# Editing a nanobody against an Rha family transcriptional regulator

The starting design is a nanobody (VHH) that the model cannot place on its target with any confidence. That target is an Rha family transcriptional regulator from Comamonadaceae, possibly just one domain of it. Every structure and every effect on binding described here is computed, not measured.

Target sequence: MNAQATQIIRALGGSSAAARLFGIAVPSVTKWKKSGIPRPRMMFLELARPDLLVDIDINAATSKAEAPAVQDVAHA

Starting nanobody: QVQLVESGGRLVQTGGSLRLSCAASGDLRSFRPLGWFRQAPGKEREFVAAIEGSDDINYYADSVAGRFTISRDNAKNTVALQMNSLKPEDTAIYYCAAKLRHKKSRPAGYWGQGTQVTVSS

Predicted starting complex, target first:
Amino acid sequence: MNAQATQIIRALGGSSAAARLFGIAVPSVTKWKKSGIPRPRMMFLELARPDLLVDIDINAATSKAEAPAVQDVAHA
Amino acid sequence: QVQLVESGGRLVQTGGSLRLSCAASGDLRSFRPLGWFRQAPGKEREFVAAIEGSDDINYYADSVAGRFTISRDNAKNTVALQMNSLKPEDTAIYYCAAKLRHKKSRPAGYWGQGTQVTVSS
Repeated sequence: MNAQATQIIRALGGSSAAARLFGIAVPSVTKWKKSGIPRPRMMFLELARPDLLVDIDINAATSKAEAPAVQDVAHA
Repeated sequence: QVQLVESGGRLVQTGGSLRLSCAASGDLRSFRPLGWFRQAPGKEREFVAAIEGSDDINYYADSVAGRFTISRDNAKNTVALQMNSLKPEDTAIYYCAAKLRHKKSRPAGYWGQGTQVTVSS
């Protein structure tokens, strides 16, 4: 359970709203509530929606994927 | 305060290549992350690519992976987007965006004015 990621997803309007924003499946967003938001999605939010991140520990909200060389889950 | 200026957008043929550049008014290392977004007419702005400052960690949207490369040039204080194998669906205004480096608190995001890329059939 990642409380910081969950807070961000709630602020975006829930899993369905976040999925629409990122153009991805809802189950992918639901997974982020457990494992954190992938770095490319966090980079997008840092650039496009800094208002949602004011009280957020960004490192804590970001996925800790065991060995990410590149996070290829981002798409438009 | 901080200014980002994109350049390099133009008309190119399908299959062609194009290199976009983003110049920052401050030290490039002060930004984490730096990235490119694009917006086609009638569509929402979409993520293209981003790079972490000091770590050179790169991320790409699925639609451009393998075709586009983001890179940093510390000597020129620029971030570049090399676009190969261009398709008509890559037509858009491309925006450079950056966030000032922060450990935990108030992020500040900056956007350039955009550069038009048009890919013809």

Residues are numbered sequentially along each chain, with no antibody numbering scheme. Each mutant is built on the best design so far, called the working design, and compared with it.

## P107A

With P107A, the binder is predicted to bind about as tightly as before. Replacing this CDR3 proline frees the backbone, but neither version settles into a reliable pose, so there are no contacts to compare. Pro107 stays.

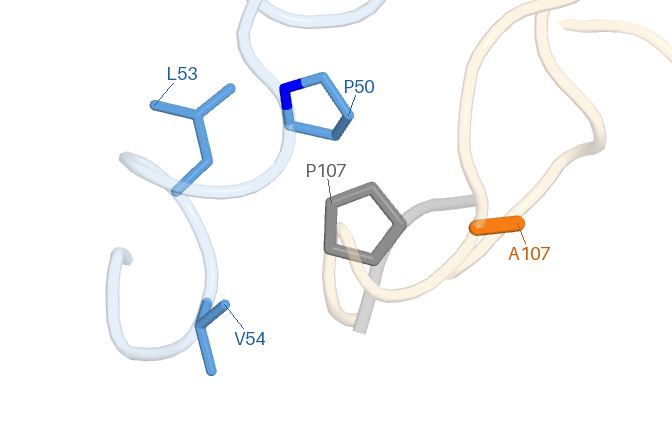
P107A near target Pro50, Leu53 and Val54, with the old side chain gray, the new one orange and target residues blue. Each close-up shows one of several predicted models, with close polar atoms joined by dashes; some don't hold up in repeat predictions, and the text doesn't count them.

## L34V

In the L34V mutant, predicted binding is stronger than in the working design. A pose now emerges, although Val34 in CDR1 only grazes target Leu47. So light a contact hardly explains the gain; the smaller, branched side chain may instead help position the loop. L34V is carried forward.

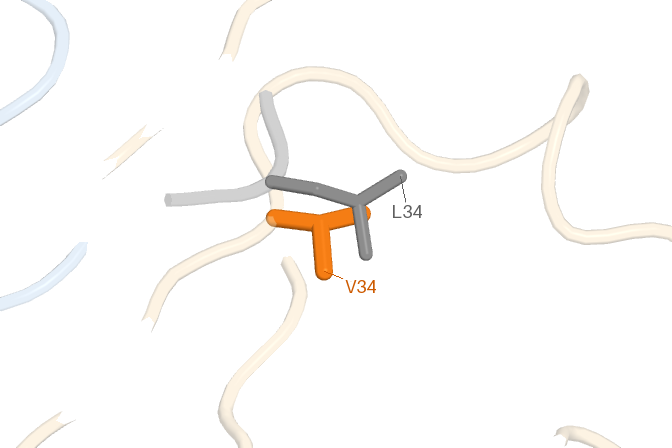
L34V, with no target residue close enough to be drawn.

## P33S and K103R

The prediction is that P33S with K103R weakens binding greatly. Pro33 in CDR1 lies against target Met43, Glu46 and Leu47, while Lys103 in CDR3 has no lasting contact. The mutant loses its defined pose, and the two edits' effects cannot be separated. Neither is kept.

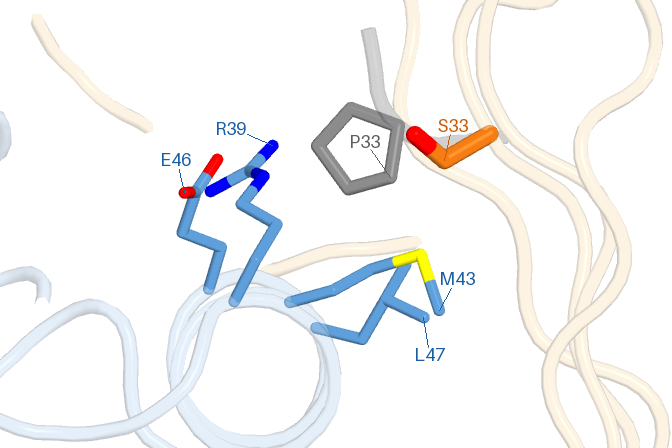
P33S beside target Arg39, Met43, Glu46 and Leu47.

## E52D and G109R

Relative to the working design, E52D with G109R is predicted to bind far better. In CDR2, the shorter Asp52 keeps the glutamate's salt bridge to target Arg39 and its packing on Met43. In CDR3, Gly109 has no steady partner, whereas Arg109 lies along target Leu47 and Pro50 and hydrogen-bonds to the Leu47 backbone.

Arginine suits such a spot, with a greasy stem for packing and a tip that donates hydrogen bonds. Either edit may contribute, and both are carried forward.

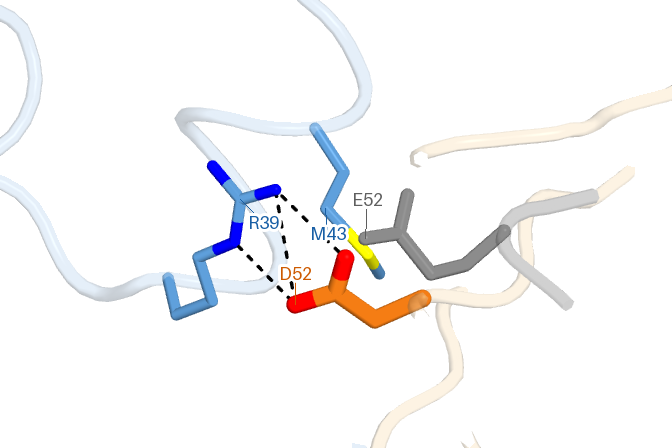
E52D beside target Arg39 and Met43.

## I57S and S105T

With I57S and S105T, predicted binding goes down. Ile57 in CDR2 covers target Arg39, Pro40 and Met43, but serine only brushes Met43, and binder Ala50 loses its hold on that methionine too. CDR3 position 105 has no steady contact either way, so lost hydrophobic packing is the likelier cause. Both edits are dropped.

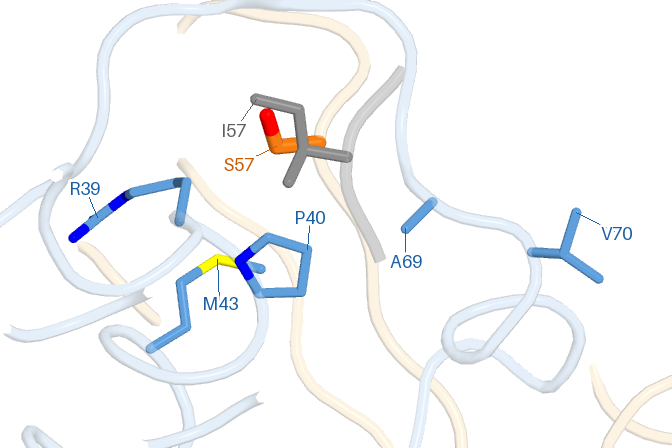
I57S near target Arg39, Pro40 and Met43.

## N58F

Next is N58F, and predicted affinity is roughly maintained. Asn58 in CDR2 skims target Pro40, Met43 and the stretch from Val70 to Asp72. Phenylalanine only skims Pro40 and Met43, apparently finding nowhere to bury its ring. Asn58 stays.

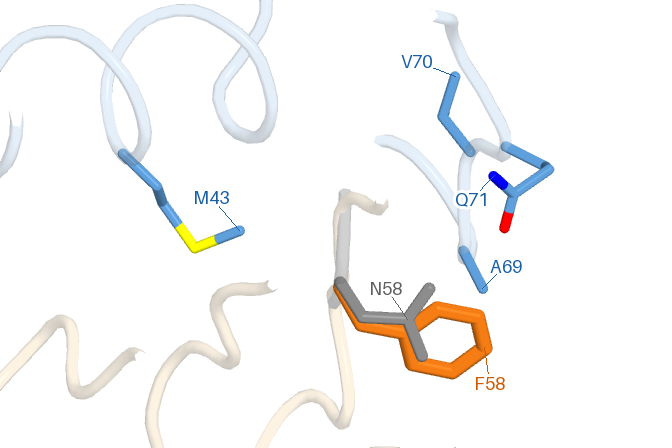
N58F near target Met43, Val70 and Gln71.

## A97S

With A97S, the modelled binder holds the target about as tightly. Alanine and serine, at the base of CDR3, both make only glancing contact with target Leu47, so the added hydroxyl seems to matter little. Ala97 stays.

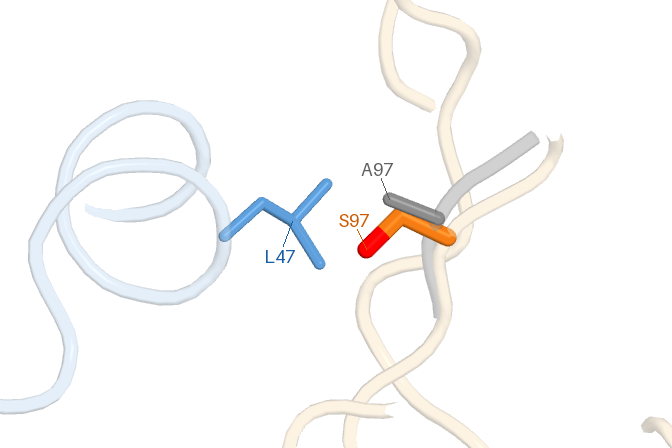
A97S near target Leu47.

## Y59K

In the Y59K mutant, computed binding is weaker than in the working design. Tyr59 in CDR2 rests on target Pro40, Arg41, Phe44, Asp72 and Ala74, and hydrogen-bonds to Arg41. Lysine keeps some packing but loses that bond and brings a positive charge near Arg41. The site seems to prefer a neutral ring with a polar tip, and Tyr59 stays.

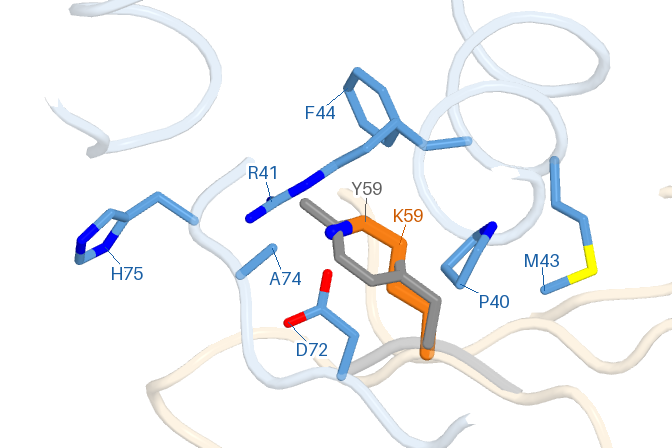
Y59K among target Pro40, Arg41, Phe44, Asp72 and Ala74.

## I57S, N58T and K99A

The model suggests that I57S, N58T and K99A together weaken binding sharply. Ser57 trades isoleucine's packing for a hydrogen bond to target Arg39, and Thr58 merely grazes Gln71. In CDR3, Ala99 still touches target Glu46 but cannot form lysine's salt bridge with it. Binder Ala50 again leaves Met43.

Binder Asp55 gains a salt bridge to Arg39, yet the new polar contacts apparently fail to cover the losses. No single edit can be blamed, and none is kept.

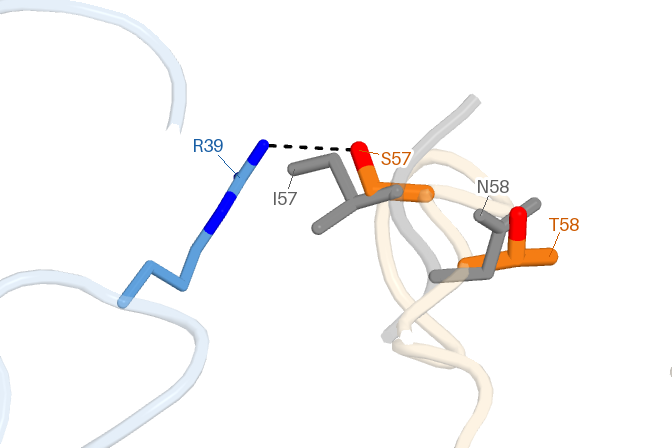
I57S and N58T near target Arg39, with the old binder laid onto the new pose.

## R32F and Y59R

Relative to the working design, R32F with Y59R is expected to bind far worse. Arg32 in CDR1 lightly touches target Arg39 and Glu46, while Tyr59 has its seat beside Arg41. The mutant has no dependable pose. Arginine at 59 could repel Arg41, as lysine may, though R32F could also contribute. Both are discarded.

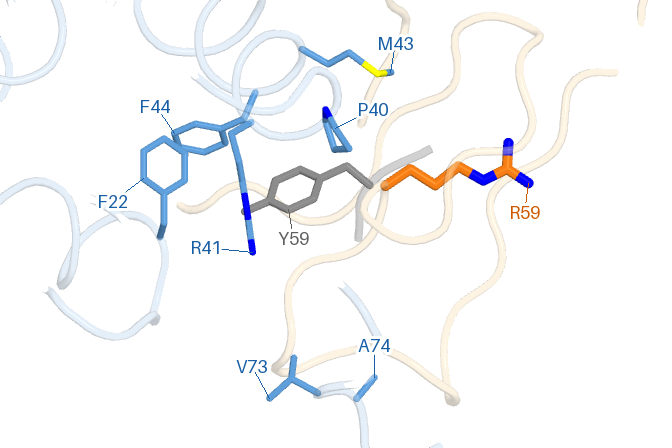
Y59R near target Pro40, Arg41 and Phe44.

## Y59V and R109Q

With Y59V and R109Q, modelled binding falls. Of tyrosine's partners, Val59 reaches only target Pro40. Gln109 keeps Pro50 but loses both the packing and the hydrogen bond at Leu47. The pose shifts, and binder Ala50 comes off Met43. Both replacements are probably too short to fill their sites, and neither is kept.

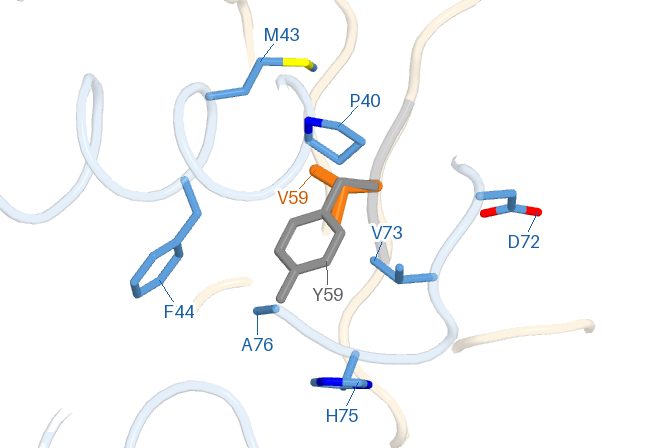
Y59V near target Pro40, Met43 and Phe44.

## K99E and R101S

Next come K99E and R101S, and predicted affinity is much worse. Glu99 still lies against target Glu46, but like charges now meet where lysine made a salt bridge. CDR3 position 101 has no stable contact before or after, which points to repulsion at 99 as the likelier cause. Both edits are dropped.

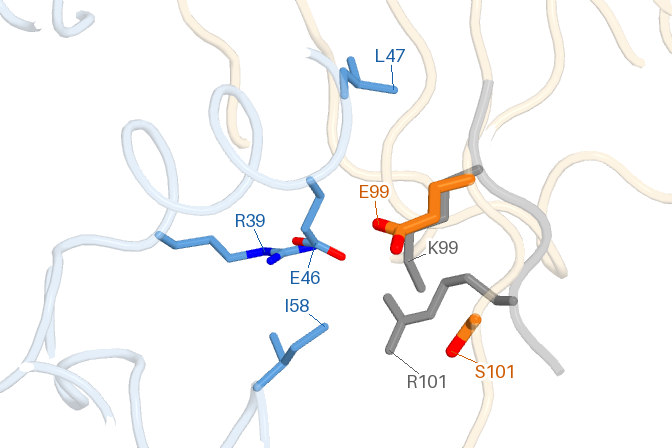
K99E and R101S near target Arg39, Glu46, Leu47 and Ile58.

## D52E and I57P

With D52E and I57P, the binder is predicted to bind far less tightly. Glu52 retains the Arg39 salt bridge and Met43 packing, but its longer reach brings it near target Glu46, another acid. Pro57 gives up isoleucine's packing and only brushes target Met43 and Asp72, while binder Ala50 loses Met43. Repulsion and poorer packing may both count, and neither edit is kept.

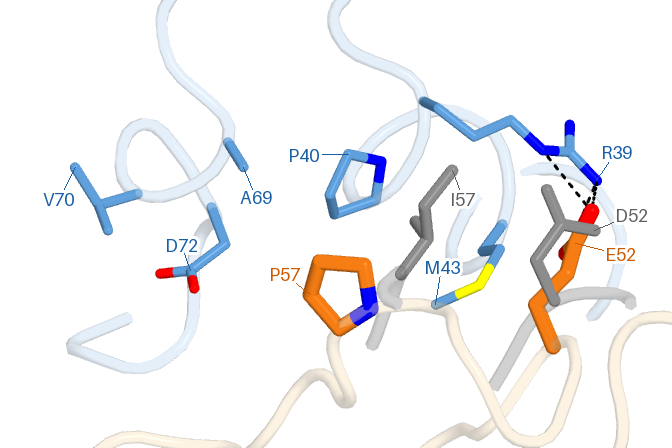
I57P and D52E near target Arg39, Pro40, Met43 and Asp72.

## D52T

In the D52T mutant, predicted binding is far weaker than in the working design. Neutral threonine cannot replace aspartate's salt bridge to target Arg39, and the model no longer finds a convincing pose. Because this edit stands alone, it is good evidence that the charge pair anchors the interface. Asp52 stays.

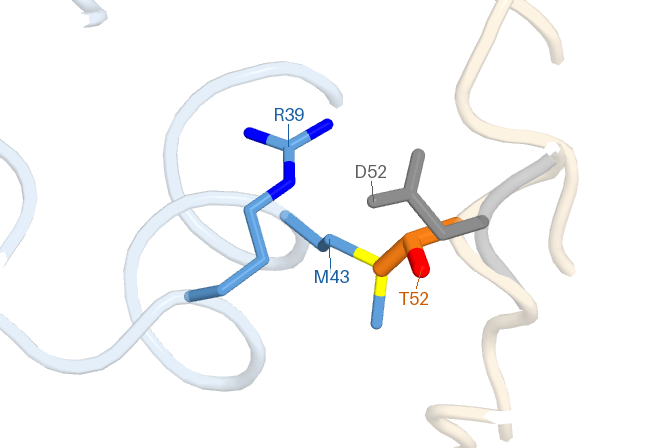
D52T near target Arg39 and Met43, with the mutant laid onto the earlier design's pose.

## P33S, K99A and P107L

The prediction is that P33S, K99A and P107L together strengthen binding. Ser33 keeps proline's packing on target Met43 and Leu47 and adds a hydrogen bond to Glu46. Ala99 gives up the salt bridge to Glu46, but binder Arg32 now forms one, along with a backbone hydrogen bond to Arg39. Where Pro107 has no steady contact, leucine nestles against target Glu46, Pro50, Leu53 and Ile58, a largely hydrophobic patch. Binder Asp52 loses its packing on Met43.

P33S and K99A each appeared in a much poorer mutant, so their effects may depend on the surrounding residues. Here Glu46 finds new partners as CDR3 gains packing. The credit belongs to the set, and all three are carried forward.

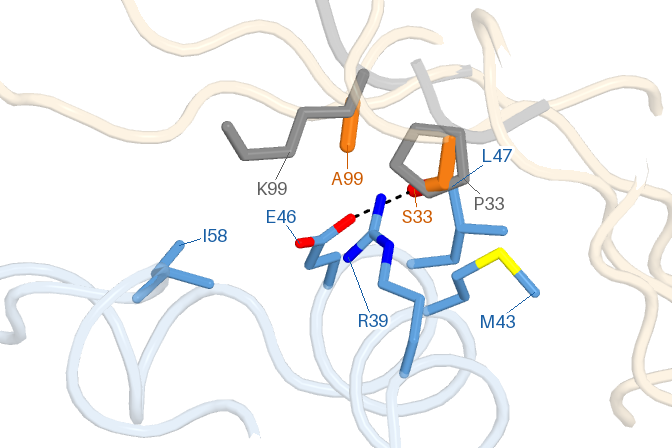
P33S and K99A near target Arg39, Met43, Glu46 and Leu47.

## S105T

Relative to the working design, S105T is expected to bind about the same. Serine has no steady partner, and threonine just grazes target Asp55. Its neutrality here supports I57S as the cause of the earlier loss when the two were paired. Ser105 stays.

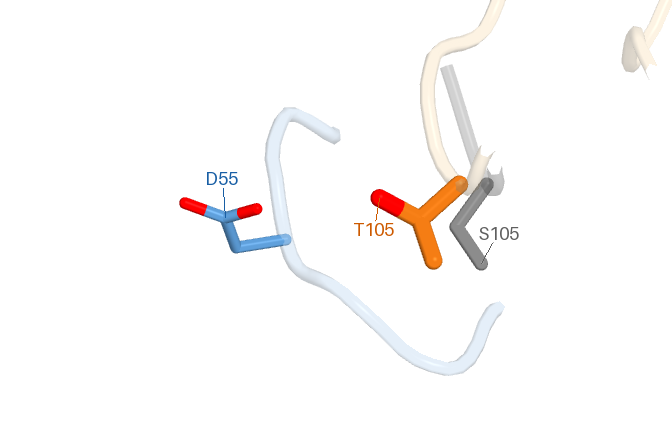
S105T near target Asp55.

## R109F

With R109F, computed binding goes down. Phenylalanine still packs on target Leu47, but it leaves Pro50 and cannot donate arginine's hydrogen bond to the Leu47 backbone. Taken with the glutamine mutant, this suggests the position needs both reach and a donor. Arg109 stays.

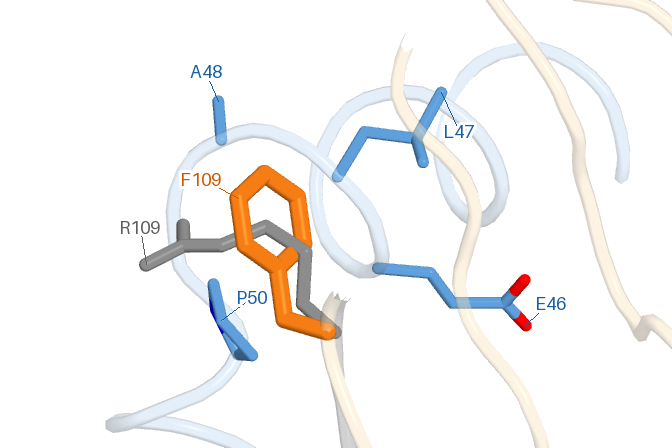
R109F near target Glu46, Leu47, Ala48 and Pro50.

## R101L and S105T

Next are R101L and S105T, and predicted affinity is about unchanged. In the working design, Arg101 now hydrogen-bonds to the backbone of target Leu53 and Ile56 and packs on Ile58. Leucine only brushes Ile58 and Asn59, and binder Arg32 also loses Ile58.

In exchange, Thr105 packs along target Asp55, Ile56 and Asp57, with a backbone-to-backbone hydrogen bond to Asp55, and binder Lys104 forms a salt bridge with Asp57. Gains and losses seem to cancel, and neither edit is kept.

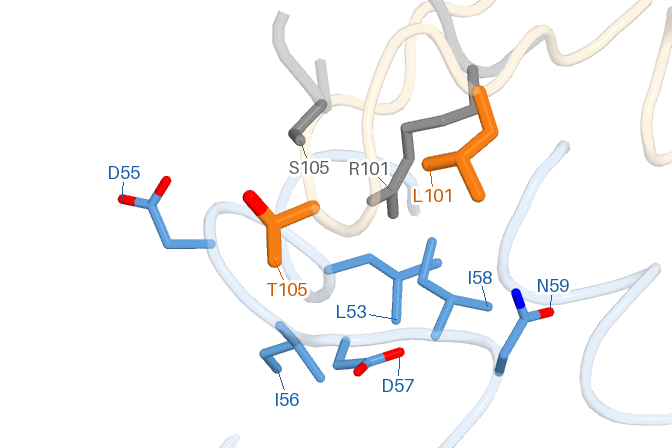
S105T and R101L along target Leu53, Asp55, Ile56, Asp57 and Ile58.

## S33G, N58Y and A99Y

With S33G, N58Y and A99Y, the binder is predicted to bind far less tightly. Ser33 and Ala99 both sit against target Glu46, while Asn58 is peripheral. The mutant has no reliable pose. Glycine removes a hydrogen-bonding hydroxyl and tyrosine may crowd position 99, but the causes cannot be separated. All three are discarded.

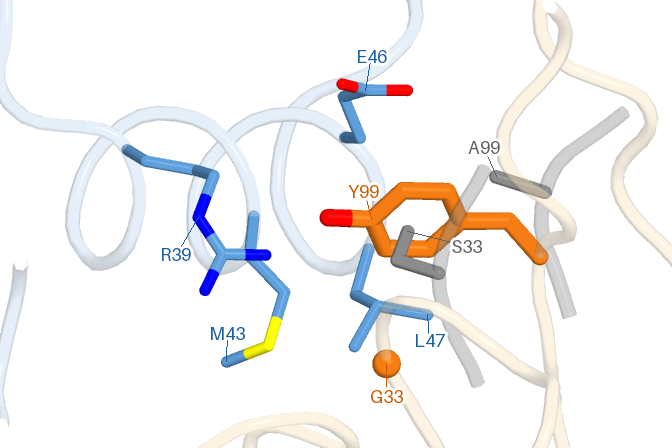
A99Y and S33G near target Arg39, Met43, Glu46 and Leu47.

## The final design and what the target wants

The best design carries P33S, L34V, E52D, K99A, P107L and G109R. It has a confidently modelled interface and is predicted to bind far better than the start.

Final nanobody: QVQLVESGGRLVQTGGSLRLSCAASGDLRSFRSVGWFRQAPGKEREFVAAIDGSDDINYYADSVAGRFTISRDNAKNTVALQMNSLKPEDTAIYYCAAALRHKKSRLARYWGQGTQVTVSS

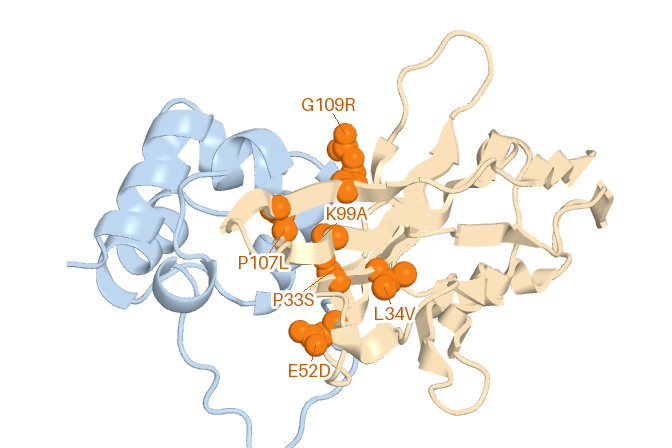
The final complex, with the target pale blue, the binder pale orange and side chains that differ from the start as orange spheres.

The predictions favor a binder that covers the target's helical surface from Arg39 to Pro50 and matches its charges. In CDR2, that means a short acid at 52 for target Arg39, a hydrophobic isoleucine at 57 over Arg39 and Pro40, and tyrosine at 59 for Pro40, Arg41 and Phe44. Binder Ala50 covers target Met43, while framework Phe37 meets target Leu47 and Ala48, and framework Phe47 meets target Phe44.

Target Glu46 is served by a positive charge and a hydrogen-bond donor, here binder Arg32 and Ser33, with a small Ala99 alongside. Valine is favored over leucine at 34, probably indirectly. In CDR3, the favored design has a hydrophobic leucine at 107 against target Pro50, Leu53 and Ile58, and a long donor at 109 for the Leu47 backbone. Arg101 also bonds to the target backbone, though other loop contacts can apparently stand in for it.

The predictions argue against losing the acid at 52, shrinking the side chains at 57 or 59, and placing a positive charge beside target Arg41 or a negative one beside Glu46. The single edits tried at binder positions 58, 97 and 105 make little predicted difference.